# An antibody Fv against a gammaproteobacterial carrier domain

The binder covers a largely hydrophobic patch of helices and loops on a carrier domain-containing protein from Gammaproteobacteria.

Target sequence: MNIATVVNSVIGELTDFEIDRITEQTLISDIHLVSLDYVSIQVALKKELGISIDVNKLPTANLNTIGEFYQFCREASV

Starting heavy (VH) and light (VL) chains: VH: QVQLQESGPGLVAPSQSLSITCTVSGFSLTSYDVNWVRQPPGKGLEWLGMIYVKGITYYNSALKSRLSISKDNSKSQVFLKMNSLHTDDTARYYCAREYWFILDYWGQGTTLTVSS VL: DIVLTQSPASLSASVGETVTITCRASGNIFNLLAWYQQKQGKSPQLLVYYASNLEDGVPSRFSGSGSGTQYSLKINSLQPEDFGSYYCQHILQPPYTFGGGTKLEIK

Predicted starting complex, target first:
């Protein structure tokens, strides 16, 4: 199971967004996540992959696309 | 340079409707959400609502039946409409840019007075 | 809706003093809290985001802390330019309610 699979599964559980349409170029703003959704993603990444992302770093990470969010998660794993 | 500027009617009679325009520059409404906040004279801040980049809106629970937020991306404008005004709606009205749920840039605000 | 209870409602202090303003949430907000400063006659300005991160340009004498339902803004060594009003806001999910505010008057 990889980062994109875990993240997209949470998005599909918490939003109406069609996860089959998500590509790395999909804008984060199009998914309409609220802060609580990012907390849920943080929990899921920790549970499924042992990855601890820091929600407090989101404003300074300059993230626009979901692909960039996946990379943010990958960088947290190292 | 990020700027937001509100413009509205200034004075409105009770039972009428309010329309305030937020004109933005230095950023695109296709990339950032916008929130509306008001402040009655001598009182605190009250969150009114917001519009997401793709047009989904959320409103203050107590005011939801009277509020409508919309935007025109090509004109860089966000609109606040409030129906059925009463004197308690007298306040300074702000629009603010939201980035990662934080209101990082605010307009100067525009004052609405509701008086007969 | 999350209710934020801010205290004190008003406060007088002298230049050089240290003050603490508190914000209590009606439920866990997971450090998703912002603090704003509003100087008299001006728009609010962001001071602290996500409970403890200082916005760029904010003096280091400001600090935010807290977790769960209890949050604080601390201002060390008050300066004349610090007077005004301070507001907390939760950013968990809409509606994004504000605390009632704290008016800080400097003697």
């Amino acid at each position: 199971m990889n980062i994109a699979t875990v993240v997209n599964s949470v998005i599909g559980e918490l939003t109406d967004f069609e996860i089959d349409r998500i590509t790395e170029q999909t804008l984060i703003s199009d998914i309409h996540l609220v802060s609580l959704d990012y907390v849920s993603i943080q929990v899921a990444l920790k549970k499924e992959l042992g990855i601890s992302i820091d929600v407090n770093k989101l404003p300074t990470a300059n993230l626009n696309t979901i692909g960039e969010f996946y990379q943010f998660c990958r960088e947290a794993s190292v | 340079q990020v700027q937001l500027q509100e413009s509205g009617p200034g004075l409105v009679a009770p039972s009428q409707s309010l329309s305030i325009t937020c004109t933005v520059s230095g950023f695109s409404l296709t990339s950032y959400d916008v929130n509306w906040v008001r402040q009655p004279p001598g009182k605190g801040l009250e969150w009114l609502g917001m519009i997401y980049v793709k047009g989904i809106t959320y409103y203050n629970s107590a005011l939801k039946s009277r509020l409508s937020i919309s935007k025109d991306n090509s004109k860089s404008q966000v609109f606040l409409k409030m129906n059925s005004l009463h004197t308690d709606d007298t306040a300074r009205y702000y629009c603010a840019r939201e980035y990662w749920f934080i209101l990082d840039y605010w307009g100067q605000g525009t004052t609405l007075t509701v008086s007969s | 809706d999350i209710v934020l209870t801010q205290s004190p409602a008003s406060l007088s202090a002298s230049v050089g003093e240290t003050v603490t303003i508190t914000c209590r949430a009606s439920g866990n907000i997971f450090n998703l809290l912002a603090w704003y400063q509003q100087k008299q006659g001006k728009s609010p300005q962001l001071l602290v985001y996500y409970a403890s991160n200082l916005e760029d340009g904010v003096p280091s004498r400001f600090s935010g802390s807290g977790s769960g339902t209890q949050y604080s803004l601390k201002i060390n060594s008050l300066q004349p330019e610090d007077f005004g009003s301070y507001y907390c806001q939760h950013i968990l999910q809409p509606p994004y309610t504000f605390g009632g505010g704290t008016k800080l008057e400097i003697k």

At one edge, the target's Ser29, Asp30 and His32 meet the binder's CDR-H2. CDR-H3 lies against the target's Tyr38, Leu58 and Pro59, while the light chain covers its Ser35, Leu36, Val39 and Val55. Binder residues are labelled heavy or light and numbered sequentially along each chain; unlabelled residues belong to the target.

All structures and binding effects here are computed, not measured. Each mutant is compared with the parent, the best design up to that point.

## CDR-H2, CDR-H3 and their light-chain neighbours

What happens with heavy K54D in CDR-H2 and heavy Y99M in CDR-H3?

Result: The predicted effect is negative, and the parent stays. Heavy Lys54 forms a salt bridge with Asp30 and touches His32, while heavy Tyr99 rests on Pro59. The mutant cannot be placed reliably. Aspartate may repel Asp30, and methionine offers proline no aromatic face, but the two effects cannot be separated.

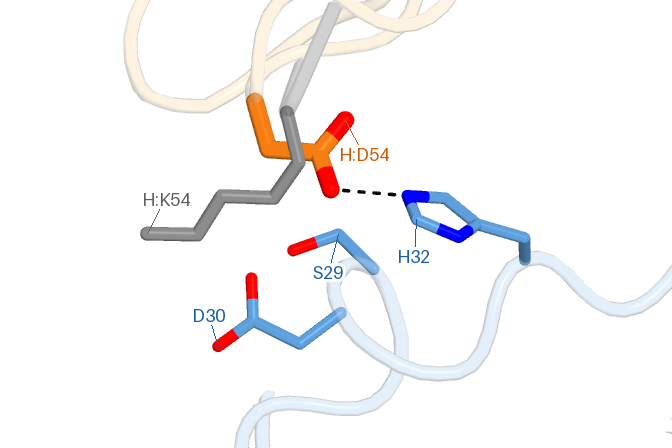
Heavy K54D near the target's Ser29, Asp30 and His32, with the old side chain gray, the new one orange and target residues blue. Dashes in these pictures mark polar contacts in a single prediction; the discussion ignores those that don't recur across predictions.

How does heavy K54R fare alongside light L32I, N53G and L92F, one in each light-chain CDR?

Result: This mutant underperforms in silico and is dropped. In the parent, light Leu32 meets Ser35, light Asn53 grazes Asn56, and light Leu92 lies against Leu36 while its backbone hydrogen-bonds to those of Ser35 and Leu36. Arginine preserves the positive charge facing Asp30, but the binding geometry becomes uncertain, and no single mutation can be blamed.

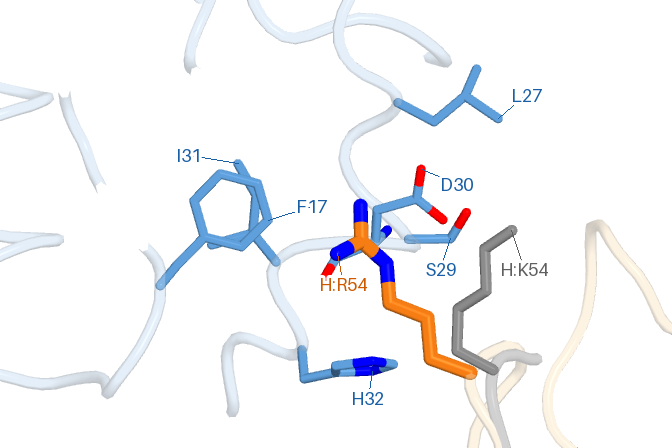
Heavy K54R, overlaid on the parent's pose, near the target's Ser29, Asp30 and His32.

What does heavy F101L, in CDR-H3, do alone?

Result: It is expected to hurt, so phenylalanine stays. The ring of heavy Phe101 spans Leu33, Val34, Ser35 and Tyr38, whereas the leucine mutant has no dependable pose. Leucine is also hydrophobic, which suggests that the ring's size or flatness matters.

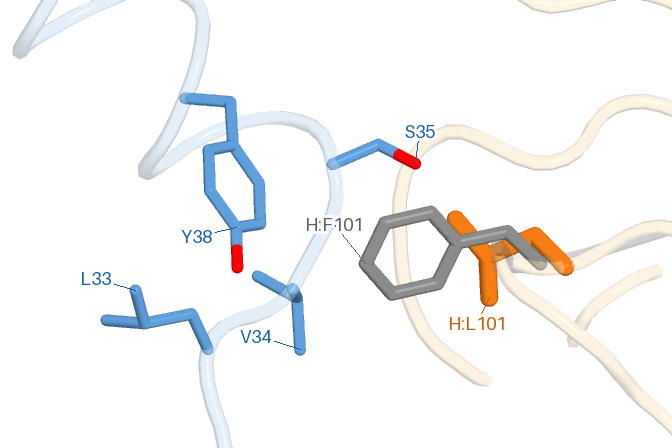
Heavy F101L, overlaid on the parent's pose, with the target's Leu33, Val34, Ser35 and Tyr38.

What about heavy I102V in CDR-H3 with light L92F in CDR-L3?

Result: The pair is predicted to bind more weakly and is discarded. Heavy Ile102 has no lasting target contact, while light Leu92 sits close against Leu36. The mutant's placement is uncertain. A bulkier ring might disturb the backbone hydrogen bonds at light 92, though L92F is never tested alone.

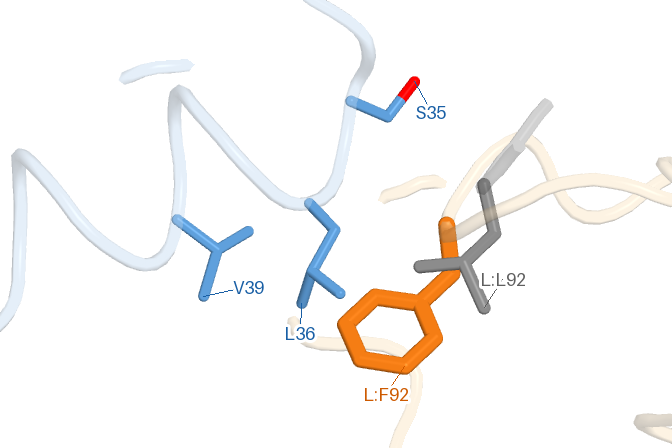
Light L92F with the target's Ser35, Leu36 and Val39.

What follows from heavy K54G with light Q93L, in CDR-L3?

Result: Predicted binding is about unchanged, and the parent is retained. Glycine gives up the Asp30 salt bridge and only brushes His32. Light Leu93 settles against Leu36, which the glutamine merely skimmed, and heavy Tyr52 gains a hydrogen bond to the Leu33 backbone. Either the gains offset the loss or the salt bridge contributes little.

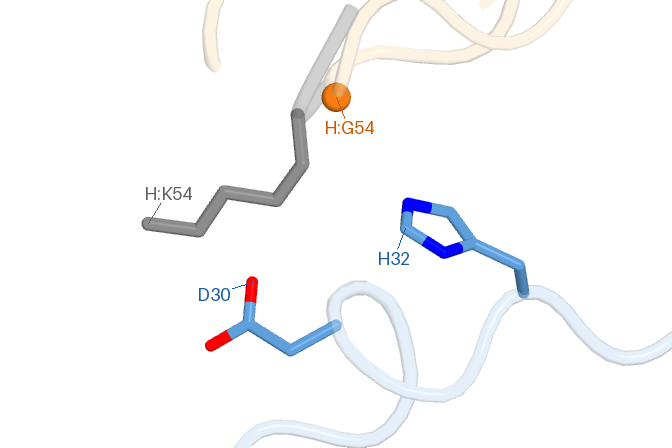
Heavy K54G with the target's Asp30 and His32.

How does the CDR-H2 mutation heavy Y52Q fare?

Result: It is expected to help, and this mutant becomes the parent. Tyrosine leans against His32, whereas glutamine hydrogen-bonds to it. A flexible amide is a plausible partner for histidine's polar ring, although one new bond need not explain the whole gain.

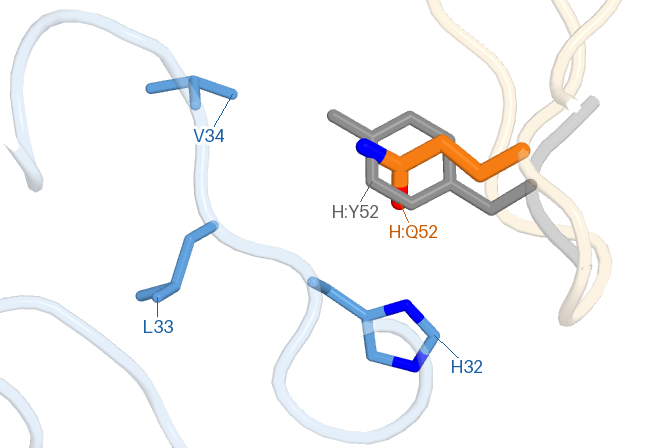
Heavy Y52Q with the target's His32, Leu33 and Val34.

## The face around Ser35 and Tyr38

What is the effect of heavy W100F, in CDR-H3?

Result: The predicted effect is strongly negative, so tryptophan remains. Heavy Trp100 nestles among Tyr38, Leu58 and Pro59, and with phenylalanine no trustworthy pose emerges. The smaller ring probably cannot cover this broad hydrophobic site.

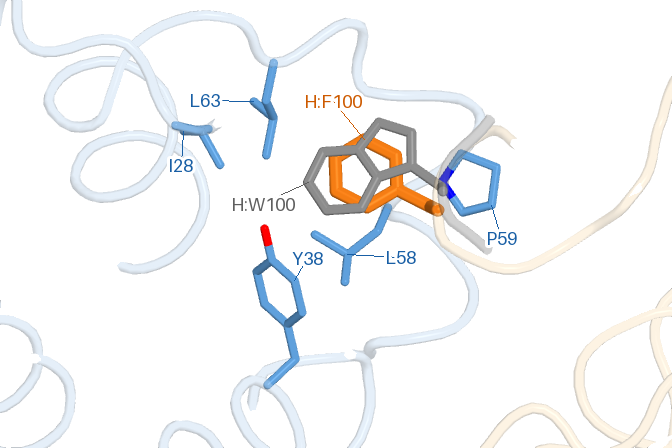
Heavy W100F with the target's Ile28, Tyr38, Leu58, Pro59 and Leu63.

What if heavy F101L is combined with light I91P, in CDR-L3?

Result: The mutant underperforms badly in silico and is set aside. The parent has heavy Phe101 across Leu33 to Tyr38 and a hydrogen bond from the light Ile91 backbone to Ser35; the mutant's arrangement is unresolved. F101L is already unfavorable alone in the starting design, and proline may add to the damage by constraining the loop.

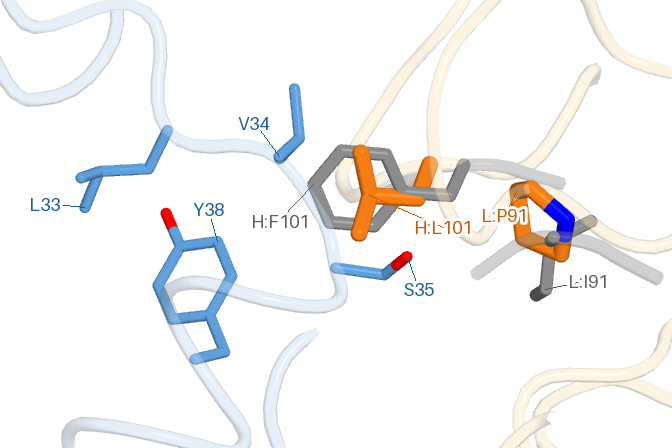
Heavy F101L and light I91P with the target's Leu33, Val34, Ser35 and Tyr38.

What does light L32F do in CDR-L1?

Result: This mutant is predicted to bind more tightly and becomes the parent. Leucine reaches only Ser35, but phenylalanine also covers Val39 and Val55, so added hydrophobic burial likely explains the gain. Backbone hydrogen bonds appear between light Leu92 and Ser35 and between heavy Lys54 and His32. The Asp30 salt bridge disappears, suggesting that it is dispensable.

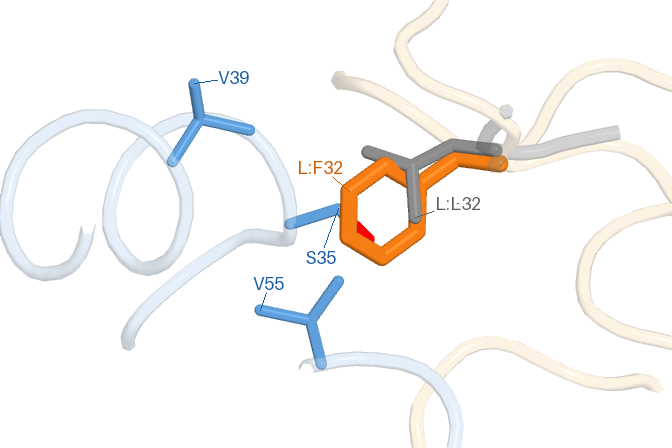
Light L32F with the target's Ser35, Val39 and Val55.

## The His32 loop and the surrounding helices

How do heavy D33P in CDR-H1 and heavy I56P in CDR-H2 fare together?

Result: The predicted effect is positive, and both carry forward. Neither residue at heavy 33 contacts the target steadily, and heavy Pro56 touches His32 as isoleucine does. Elsewhere, heavy Lys54 regains its Asp30 salt bridge and heavy Trp100 reaches Leu63. The prolines may stiffen their loops favorably, but neither can be credited alone.

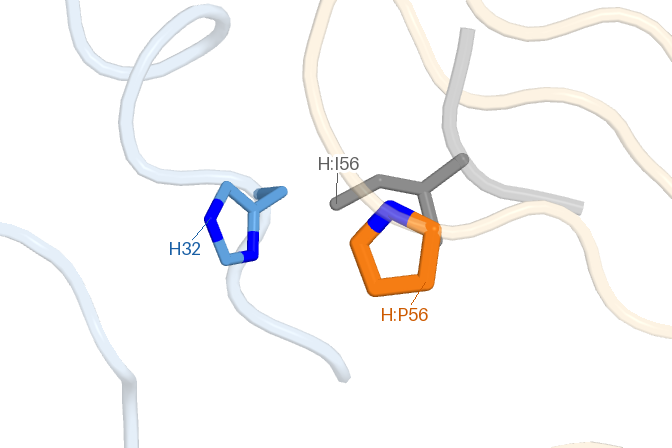
Heavy I56P with the target's His32.

What comes of heavy Q52S?

Result: The predicted effect is roughly neutral, and glutamine stays. In this parent, heavy Gln52 rests against His32 without its earlier hydrogen bond, and the shorter serine hardly reaches that residue. Glutamine's particular contact therefore seems to matter little here.

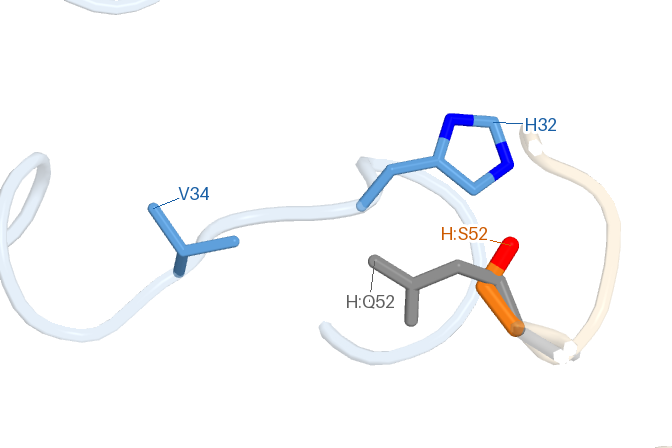
Heavy Q52S with the target's His32 and Val34.

What happens with light F32Q?

Result: It is expected to hurt substantially, and phenylalanine is kept. Glutamine touches and hydrogen-bonds to Ser35 but abandons Val39 and Val55, while heavy Gln52 slips off His32. New hydrogen bonds, from the heavy Gly55 backbone to His32 and from heavy Tyr99 to the Pro59 backbone, do not compensate. Covering the valines appears more valuable than adding polar contacts.

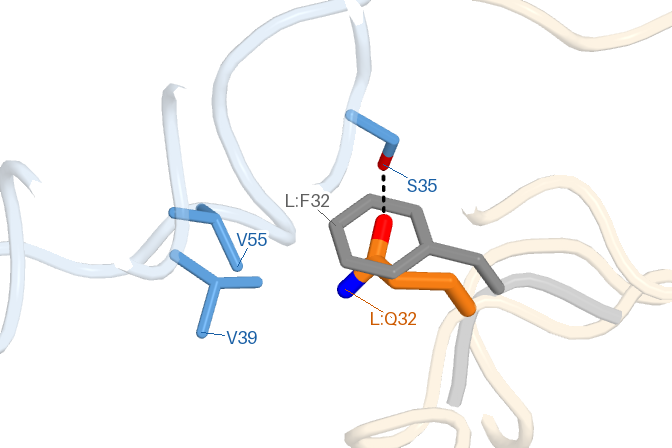
Light F32Q with the target's Ser35, Val39 and Val55.

How do heavy S31R (CDR-H1) and G55R (CDR-H2) fare with light Y49I (framework) and I91V (CDR-L3)?

Result: The mutant is predicted to bind much more weakly, and none of its mutations is kept. Heavy Arg31 hydrogen-bonds to Asn64, where serine only grazes Ser29, and heavy Arg55 contacts His32 more fully than glycine. Light Val91 keeps the backbone bond to Ser35, and light Leu92 gains contact with that serine. However, light Ile49 scarcely reaches Pro59, which tyrosine covers. Losing that ring may contribute, but the contacts do not clearly explain so large a drop.

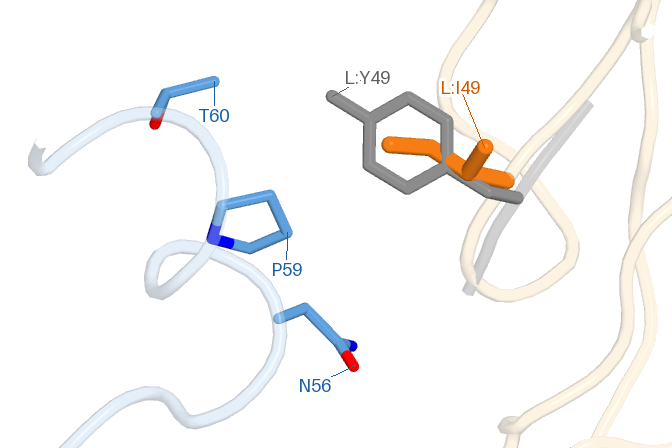
Light Y49I with the target's Asn56, Pro59 and Thr60.

What about heavy Q52W with light F30L, in CDR-L1?

Result: The pair outperforms the parent in silico and replaces it. Tryptophan keeps the His32 contact and extends to Val34, while light Leu30 meets Val39 as phenylalanine does. The added hydrophobic coverage is a plausible cause, although the two mutations are not tested separately.

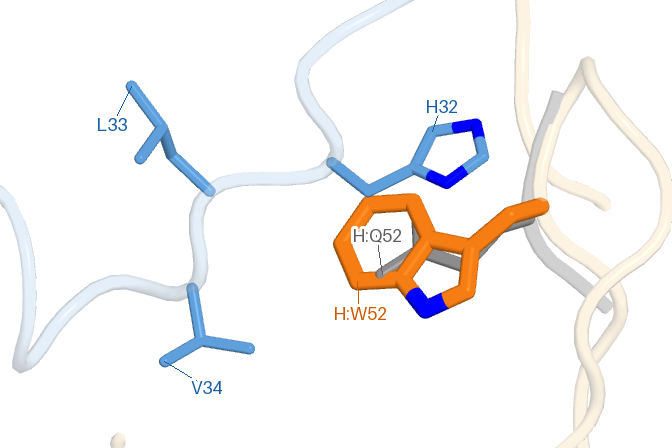
Heavy Q52W with the target's His32, Leu33 and Val34.

What follows from heavy Y58E (CDR-H2), heavy E98Q and I102L (CDR-H3), and light I91F?

Result: Together they are expected to help, and all are kept. Heavy positions 58 and 98 have no steady target contact before or after. Heavy Leu102 reaches Pro59, unlike isoleucine, and light Phe91 preserves the backbone bond to Ser35. Heavy Phe101 loses contact with Ser35, Tyr38 and Leu58. Hydrophobic repacking may underlie the gain, but the individual contributions are unknown.

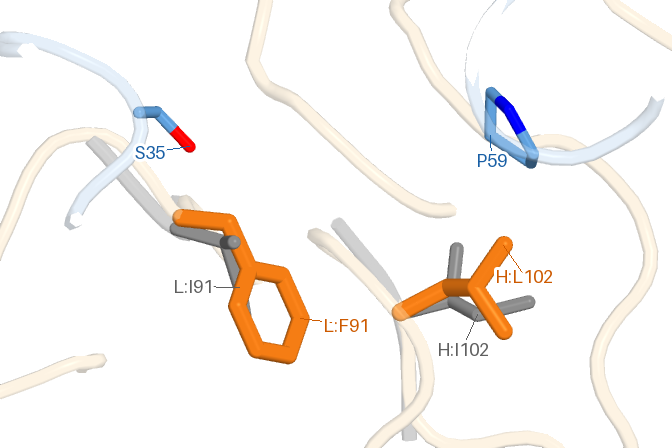
Light I91F and heavy I102L with the target's Ser35 and Pro59.

## The whole interface

This last mutant is the best design overall, predicted to bind far more tightly than the start and with a confidently modelled interface. It carries heavy D33P, Y52W, I56P, Y58E, E98Q and I102L, plus light F30L, L32F and I91F.

Final sequences: VH: QVQLQESGPGLVAPSQSLSITCTVSGFSLTSYPVNWVRQPPGKGLEWLGMIWVKGPTEYNSALKSRLSISKDNSKSQVFLKMNSLHTDDTARYYCARQYWFLLDYWGQGTTLTVSS VL: DIVLTQSPASLSASVGETVTITCRASGNILNFLAWYQQKQGKSPQLLVYYASNLEDGVPSRFSGSGSGTQYSLKINSLQPEDFGSYYCQHFLQPPYTFGGGTKLEIK

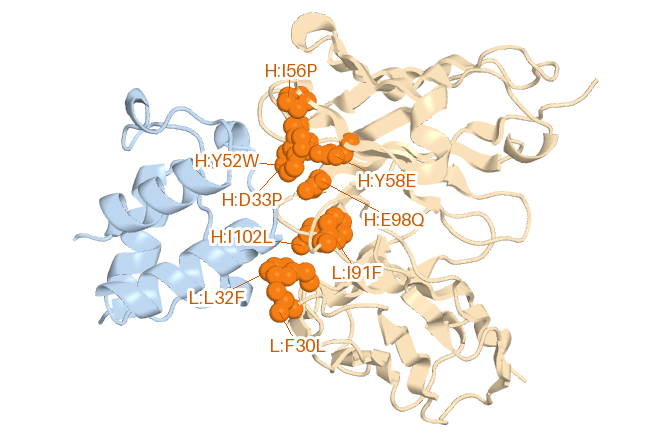
The final complex, with the target pale blue, the binder pale orange and side chains that differ from the start as orange spheres.

The predictions favor large aromatic side chains over this target's hydrophobic face. The clearest cases are tryptophan at heavy 100, against Ile28, Tyr38, Leu58, Pro59 and Leu63; phenylalanine at heavy 101, finally against Val55 and Pro59; and phenylalanine at light 32, across Ser35, Val39 and Val55. Heavy Tyr99, heavy Leu102 and light Tyr49 further enclose Pro59, though their separate value is untested.

The backbone at light 91 and 92 holds the Ser35–Leu36 stretch, with isoleucine, valine or phenylalanine at 91 all preserving its hydrogen bond. The His32 edge appears more permissive: heavy 52 accepts glutamine, serine or tryptophan, and heavy Lys54 complements Asp30 without its salt bridge seeming essential.

The predictions argue against shrinking heavy 100 or 101, or trading the ring at light 32 for a polar side chain. With less certainty, since they occur only in combinations, they also discourage aspartate at heavy 54, isoleucine at light 49, proline at light 91 and phenylalanine at light 92.